The surface covered by this nanobody was made up largely of loops, bordered by short stretches of helix and strand, and it mixed exposed hydrophobic side chains with charged ones. It belonged to a LytTr DNA-binding domain-containing protein from Cohnella. All structures and outcomes described here were predicted by a model, and none was checked by experiment.

Target sequence: MQLTVTRDIEGKSGISNLPVRDILFLQSDLTSKWIAVHTLDDQFYIPGTLIYWTEALKQGGYQFEKVDRNIVVHVPRICKMDRIFVKAYFEIETTSQSKSITLSQKHFKLLDKQLRGVQGIVYI

Starting nanobody: DVQLQASGGGSVQAGGSLRLSCVASQNINRFIQLGWYRQVPGSQRERVALIVREEPSYAGSVEGRFTISRDNAKNSIYLQMNNLKPEDSAVYYCRAAGAGAYWGQGTQVTVSS

Predicted complex (target, then binder):
Amino acid sequence: MQLTVTRDIEGKSGISNLPVRDILFLQSDLTSKWIAVHTLDDQFYIPGTLIYWTEALKQGGYQFEKVDRNIVVHVPRICKMDRIFVKAYFEIETTSQSKSITLSQKHFKLLDKQLRGVQGIVYI
Amino acid sequence: DVQLQASGGGSVQAGGSLRLSCVASQNINRFIQLGWYRQVPGSQRERVALIVREEPSYAGSVEGRFTISRDNAKNSIYLQMNNLKPEDSAVYYCRAAGAGAYWGQGTQVTVSS
Repeated sequence: MQLTVTRDIEGKSGISNLPVRDILFLQSDLTSKWIAVHTLDDQFYIPGTLIYWTEALKQGGYQFEKVDRNIVVHVPRICKMDRIFVKAYFEIETTSQSKSITLSQKHFKLLDKQLRGVQGIVYI
Repeated sequence: DVQLQASGGGSVQAGGSLRLSCVASQNINRFIQLGWYRQVPGSQRERVALIVREEPSYAGSVEGRFTISRDNAKNSIYLQMNNLKPEDSAVYYCRAAGAGAYWGQGTQVTVSS
């Protein structure tokens, strides 16, 4: 399944199609009506609300979960959890430029429960 | 420890194809992340393709041309590289990460115009 996206909030870059499997997380701006769509190396945009897109993706059979007011994560893409800084990562070899999400302690515990039994999840 | 043996590199003309293989000494099901990285001398090692929990993803520069796959029965990870370009020339390293983190020794890919 693919998602229609743009590379900018004004649509001047035109339309692209992004495989849903490549989506790490969705992030809304607190002041705008646009959603940033994060992949490992890039960022795209869709209009609408996190509630709308979260429901649409779940009905499409994808495991997306709300982990903050403005963040919805693609749970199968998580591979590393940081207990000290309360973060989740999407690759094992991380730098300061790597994509991550910051979690509340509550959402960290909820994700930890969902990731139970998944072999090889790294906790630091 | 887990050993990873990468192979399948070589020289090829632009537009050609190569298939890289990486054989693990242990069951690859134990690793949450499998992947291929590449490095040109003097540059940082860059991510090419990953499988995280069976979901493949690709660097934008190789999307549509490269395919990562795995064969659990053979403890092997593959990279099919089609429509190769001179900028794909690099040493390619396989990677297995999760409860432990391991690199292969690398295999050279050279693409001539």

Residues are numbered sequentially along each chain, without an antibody numbering scheme. In the starting model, the nanobody's CDR1 lay against the target's Cys79, Ile92, Gly120 and Ile121, and CDR2 reached Val75, Pro76, Arg77 and Val118. CDR3 met Ile92 and Glu93. From the framework, Arg47 rested on the target's Leu40 and formed salt bridges with Asp41 and Glu91, while Glu63 sat near the like-charged Asp22. Each trial was built on and compared with the best design so far, called the parent sequence below.

Trial 1 made the replacement S57Q in CDR2, and the design ranked lower. The binder's Ser57 had formed a hydrogen bond with the target's Arg77, whereas with glutamine the model could not place the nanobody reliably. Glutamine can also form hydrogen bonds, but its longer side chain may have overshot a partner that serine reached comfortably.

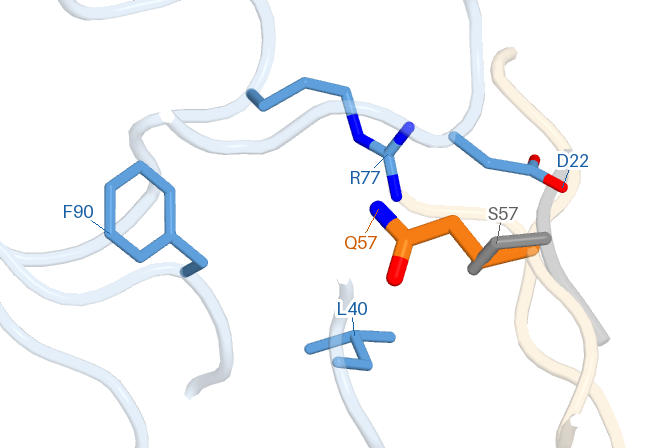
S57Q with the target's Asp22, Leu40, Arg77 and Phe90; in the close-ups, the old side chain is gray, the new one orange and the target's residues blue. These views use one predicted model apiece and draw its polar contacts as dashes; the discussion ignores those that don't recur across predictions.

In trial 2, R95Y in CDR3 had a negative predicted effect. The binder's Arg95 had lain along the target's Glu93 and formed a salt bridge with it. Tyrosine offers bulk and a hydroxyl but no positive charge, which probably explains why no dependable binding arrangement emerged.

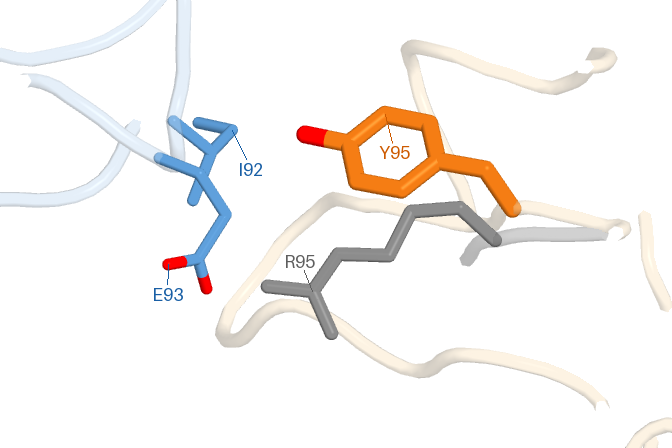
R95Y beside the target's Ile92 and Glu93.

With Q33M in CDR1, trial 3, the modelled interface deteriorated. The binder's Gln33 had both rested against the target's Ile92 and hydrogen-bonded to its backbone. Methionine is similar in length but lacks the amide, and the nanobody's position became uncertain, suggesting that nonpolar contact alone was not enough.

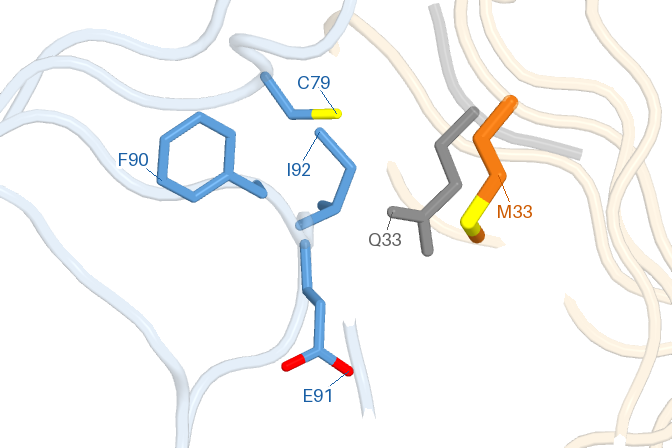
Q33M among the target's Cys79, Phe90, Glu91 and Ile92.

Trial 4 introduced G98A in CDR3 and ranked below the parent sequence. The binder's Gly98 had only grazed the target's Ile92, Gly120 and Val122, yet one added methyl group left the model without a trustworthy complex. Space may have been tight, or the loop may have needed a backbone shape that glycine adopts more easily.

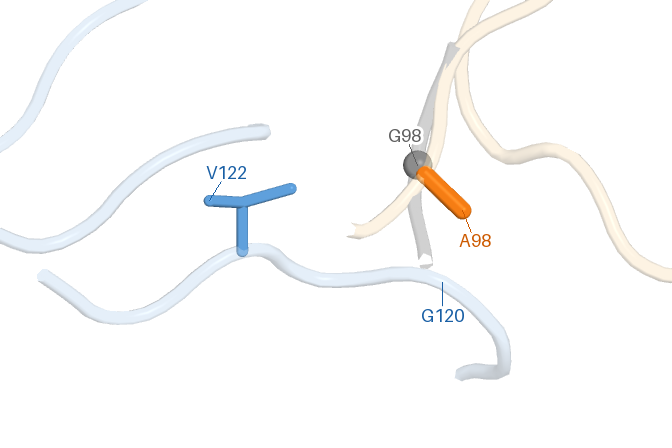
G98A, with the variant laid onto the earlier design's pose, near the target's Gly120 and Val122.

Trial 5 combined I32L/L50P, in CDR1 and CDR2, and the predicted effect was negative. The binder's Ile32 had nestled against the target's Cys79, Gly120 and Ile121, while Leu50 had made only slight contact with Leu40 and Glu91. The variant could not be positioned with confidence. Leucine's different branching might have spoiled the fit, or proline might have distorted the strand entering CDR2, but the two effects could not be separated.

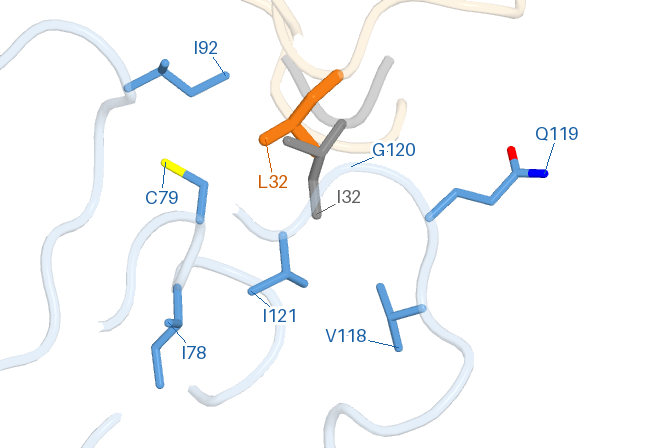
I32L with the target's Ile78, Cys79, Ile92 and Val118 to Ile121.

In trial 6, Y58H in CDR2 improved the modelled interface. The binder's Tyr58 had made no consistent contact with the target, and histidine just brushed the target's Asp41. A smaller polar ring may suit the neighborhood of an acid, but so faint a contact does not really explain the gain. His58 was carried forward in the new parent sequence.

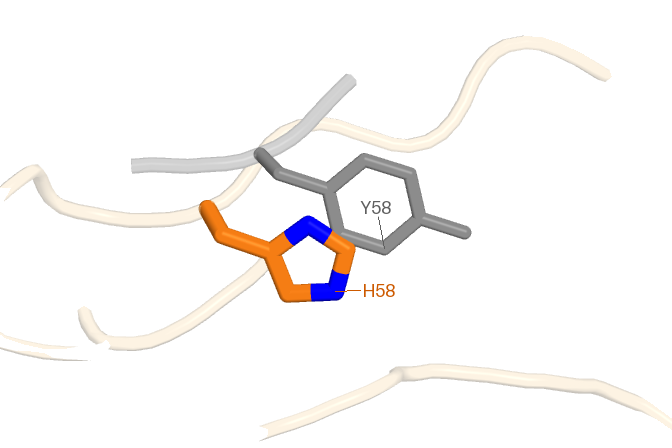
Y58H, with no target residue close enough to be drawn.

Trial 7, R30E in CDR1, left the ranking essentially unchanged. The binder's Arg30 had skimmed the target's Gln119 and Gly120, and glutamate kept a light touch on Gln119. Elsewhere, the binder's Val52 came into contact with the target's Cys79. Tolerance of a full charge reversal suggested a peripheral position with no charged partner. The replacement was not kept.

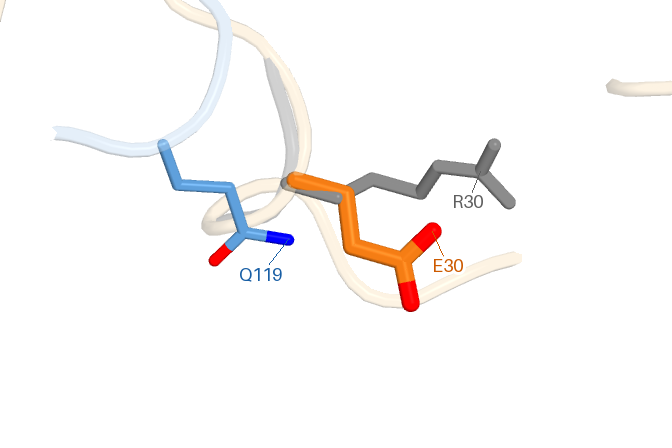
R30E next to the target's Gln119.

The predicted effect of A99S in CDR3, trial 8, was neutral. Alanine and serine both made only glancing contact with the target's Gly120, so the added hydroxyl apparently found nothing useful to do and obstructed nothing. The parent sequence retained Ala99.

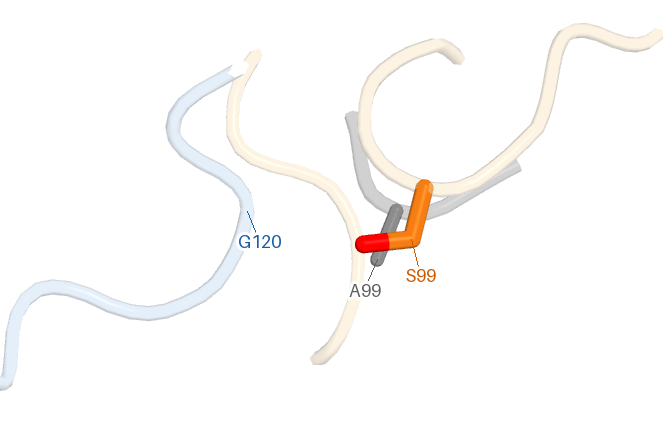
A99S next to the target's Gly120.

Trial 9 tested R95H, and the modelled interface deteriorated sharply. In place of the salt bridge from the binder's Arg95 to the target's Glu93, there was no reliable complex. Histidine is shorter than arginine and mostly uncharged at neutral pH. Taken with the tyrosine result, this pointed to a need for a long, positively charged side chain.

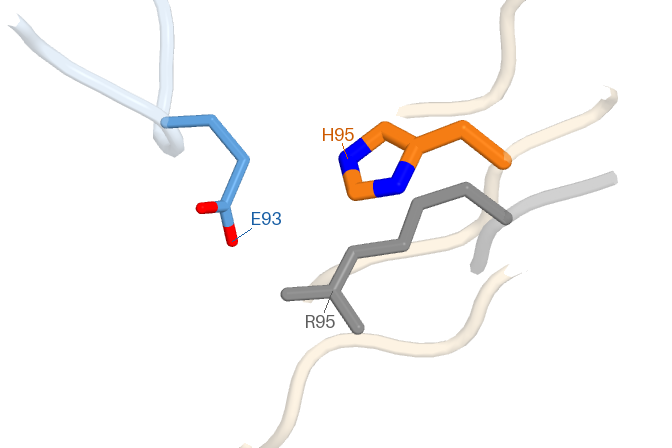
R95H beside the target's Glu93.

In trial 10, I32D/L50K ranked far lower. The binder's Ile32 had occupied the nonpolar patch at the target's Cys79, Gly120 and Ile121, with Leu50 on the fringe of Leu40 and Glu91, and the variant found no convincing placement. Burying aspartate in that patch would be costly because a carboxylate prefers to stay hydrated. Lys50 arrived at the same time, however, and may have shared the blame.

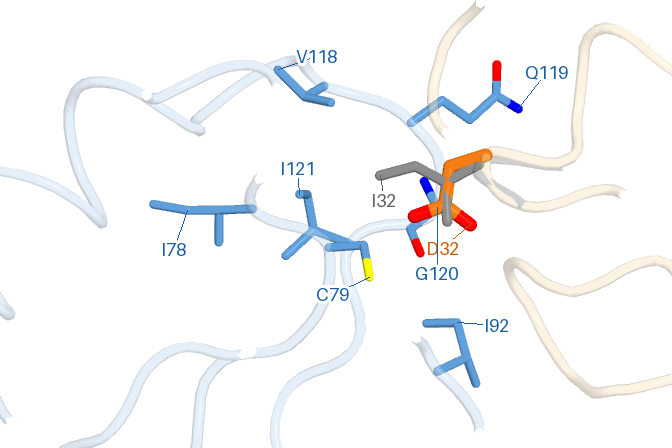
I32D, with the variant laid onto the earlier design's pose, among the target's Ile78, Cys79, Ile92 and Val118 to Ile121.

Q33L, in trial 11, had a strongly negative predicted effect. Leucine might seem a natural neighbor for the target's Ile92, but its side chain cannot reproduce the hydrogen bond from the binder's Gln33 to that residue's backbone. As with methionine, the model no longer settled on a binding arrangement.

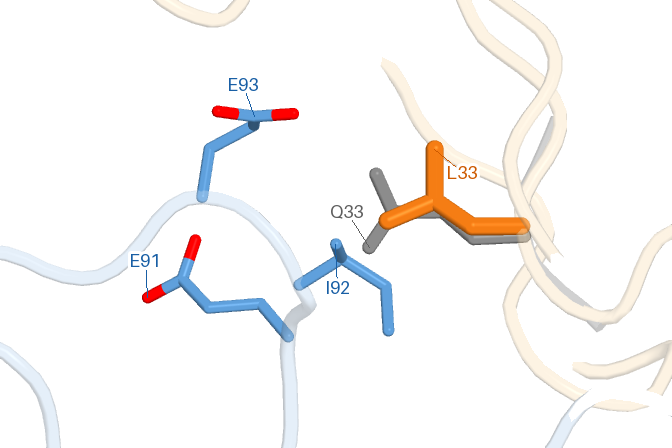
Q33L, with the variant laid onto the earlier design's pose, beside the target's Glu91, Ile92 and Glu93.

Trial 12 made E55V in CDR2, and the modelled interface improved greatly. The binder's Glu55 had lain against the target's Arg21 and Arg77 without forming a salt bridge to either, and valine kept both contacts. Arginine has a hydrocarbon stem that can accommodate a nonpolar neighbor, so valine may have provided that contact without the cost of a partly buried charge near the target's Asp22. The binder's Val52 also met Cys79, although the same contact had brought no benefit in trial 7. Val55 joined His58 in the parent sequence.

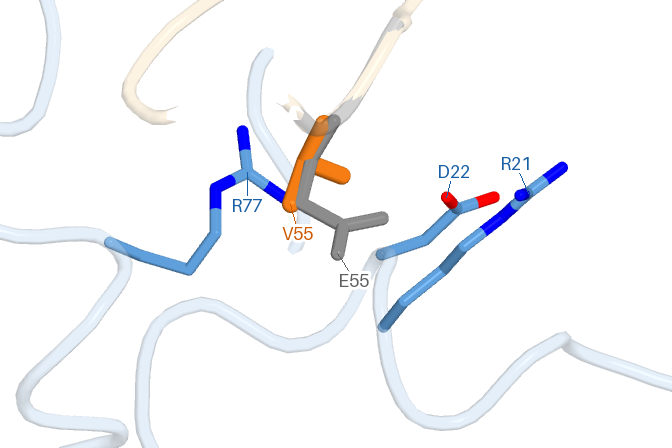
E55V with the target's Arg21, Asp22 and Arg77.

With Q33F in trial 13, the design ranked much lower. The binder's Gln33 had still been touching the target's Ile92 and bonding to its backbone, and with phenylalanine the complex could not be modelled with confidence. The ring may have been too bulky, but the feature it shared with methionine and leucine was the missing amide.

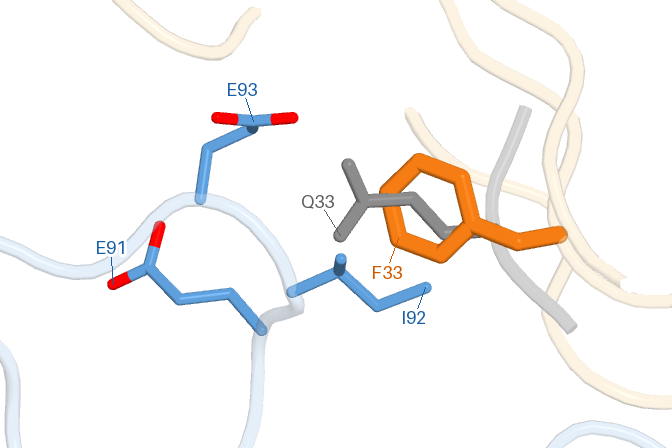
Q33F beside the target's Glu91, Ile92 and Glu93.

In trial 14, G98S caused a large deterioration of the modelled interface. The binder's Gly98 had lightly touched the target's Gly120 and Val122, whereas serine grazed Ile92 and Val122, and changes spread well beyond it. The binder's Ile32 lost contact with Ile121, Val52 left Cys79, and Arg53 lost a hydrogen bond to the backbone of Val75 while gaining one to that of Gln119. New contacts from the binder's Val55 to Asp22 and from Ser57 to Asp41 did not compensate. Together with the alanine result, this suggested that even a small side chain here disturbed the seating of the nanobody.

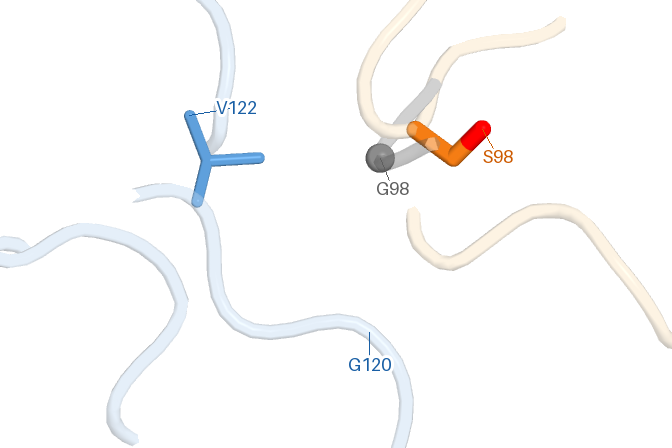
G98S near the target's Gly120 and Val122.

Trial 15 paired N29E/V55Y, in CDR1 and CDR2, and the predicted effect was positive. At binder position 29, glutamate merely brushed the target's Gln119, as asparagine had. Tyr55 kept valine's contacts with the target's Arg21 and Arg77 and extended to His74 and Pro76, neighbors that suit a flat aromatic ring. The binder's Ser57 regained its hydrogen bond to Arg77, which had lapsed along the way, while Arg53 lost hydrogen bonds to the backbone of Val75, Pro76 and Ile78. The broader contact made tyrosine the more plausible contributor, but neither replacement was tested alone. Both entered the parent sequence.

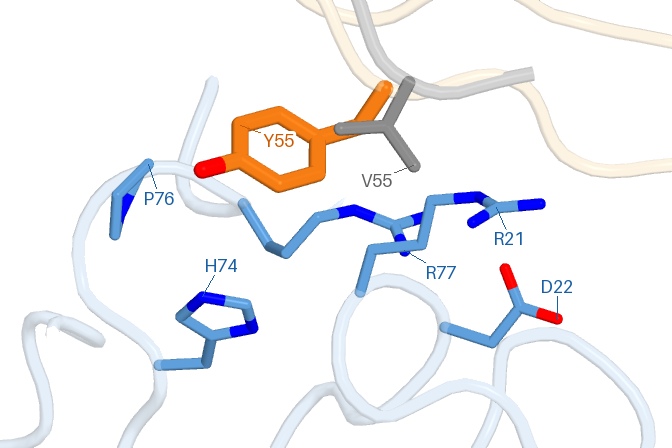
V55Y with the target's Arg21, Asp22, His74, Pro76 and Arg77.

Trial 16, Q33P/S57A, ranked far below the parent sequence. The binder's Gln33 had been bonded to the backbone of the target's Ile92, and Ser57 had touched Leu40 while bonding to Arg77. Neither new side chain can make such a bond, and proline also constrains the backbone. The model gave no credible complex, and either replacement, or both, could have been responsible.

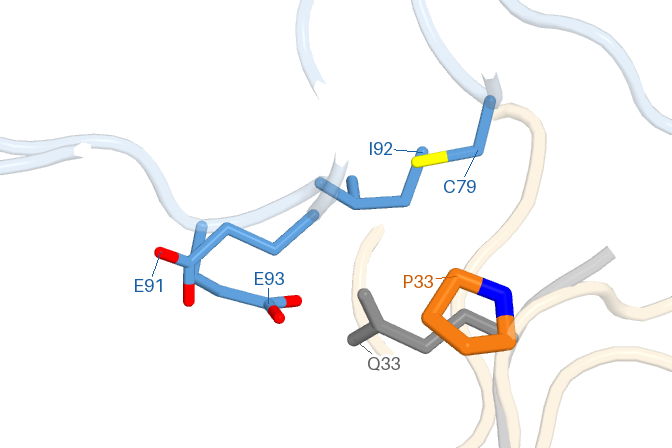
Q33P, with the variant laid onto the earlier design's pose, near the target's Cys79, Glu91, Ile92 and Glu93.

Y55W, in trial 17, had a negative predicted effect. Tryptophan still lay against the target's Arg21 and Arg77 but gave up the contacts that the binder's Tyr55 had made with His74 and Pro76. The binder's Arg53 recovered a hydrogen bond to the backbone of Pro76, without making up the difference. The larger ring system probably could not settle where tyrosine had fitted.

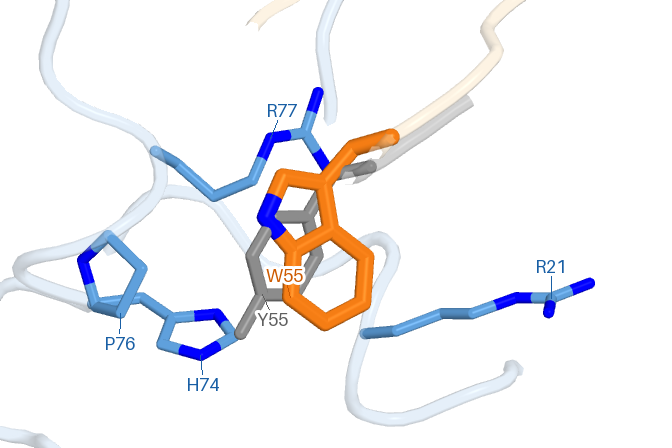
Y55W among the target's Arg21, His74, Pro76 and Arg77.

In trial 18, S57E made the modelled interface deteriorate severely. Glutamate preserved the contact of the binder's Ser57 with the target's Leu40 and replaced the hydrogen bond to Arg77 with a salt bridge, but it also brought negative charge close to the target's Asp22. The binder's Tyr55 lost contact with His74, while Arg53 regained its bonds to the backbone of Val75, Pro76 and Ile78. Repulsion probably outweighed these gains, and since neutral glutamine had also ranked lower, side-chain length may have mattered too.

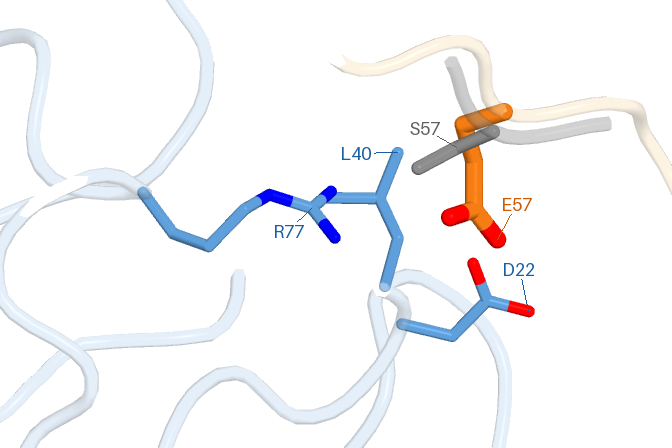
S57E with the target's Asp22, Leu40 and Arg77.

The best design overall was the one from trial 15, which differed from the start by N29E/E55Y/Y58H. It ranked far higher than the starting nanobody, and its interface was predicted with confidence.

Final nanobody: DVQLQASGGGSVQAGGSLRLSCVASQNIERFIQLGWYRQVPGSQRERVALIVREYPSHAGSVEGRFTISRDNAKNSIYLQMNNLKPEDSAVYYCRAAGAGAYWGQGTQVTVSS

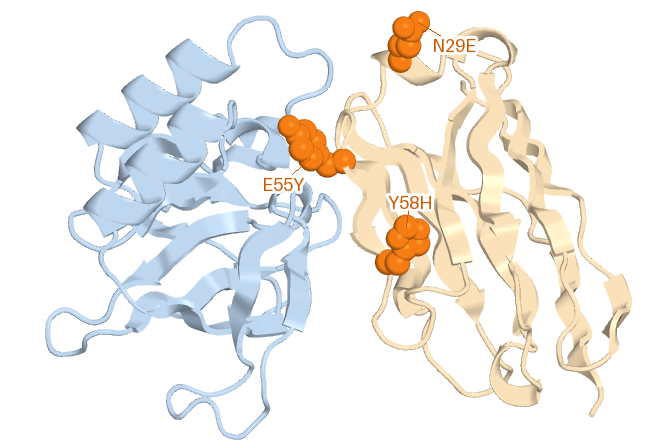
The whole final complex, with the target in pale blue, the binder in pale orange and the side chains that differ from the start as orange spheres.

For this target, the predictions favored a hydrophobic center surrounded by well-matched polar contacts. The binder's Ile32, Val52 and Ala97 covered the patch formed by the target's Cys79, Ile92, Gly120 and Ile121, with Arg53 lying against Pro76 and Val118, although none of these positions was varied alone. Position 33 called for glutamine's amide to engage the backbone of the target's Ile92. The target's acids were met by long, positive side chains: Arg95 at Glu93, and the untested Arg47 at Asp41 and Glu91. Position 55 did best with an uncharged residue against the target's Arg21 and Arg77, and in the best design this was a tyrosine that also reached His74 and Pro76. The model further preferred a small hydroxyl at position 57, glycine at 98 and histidine over tyrosine at 58, while positions 30 and 99 tolerated the replacements tried.

The predictions argued against hydrophobic replacements for the binder's Gln33, loss of the charge at 95, even small side chains at 98, longer ones at 57 and tryptophan at 55. They also disfavored glutamate at 55 or 57, where the target's Arg77 looked like an inviting partner but its Asp22 lay close by.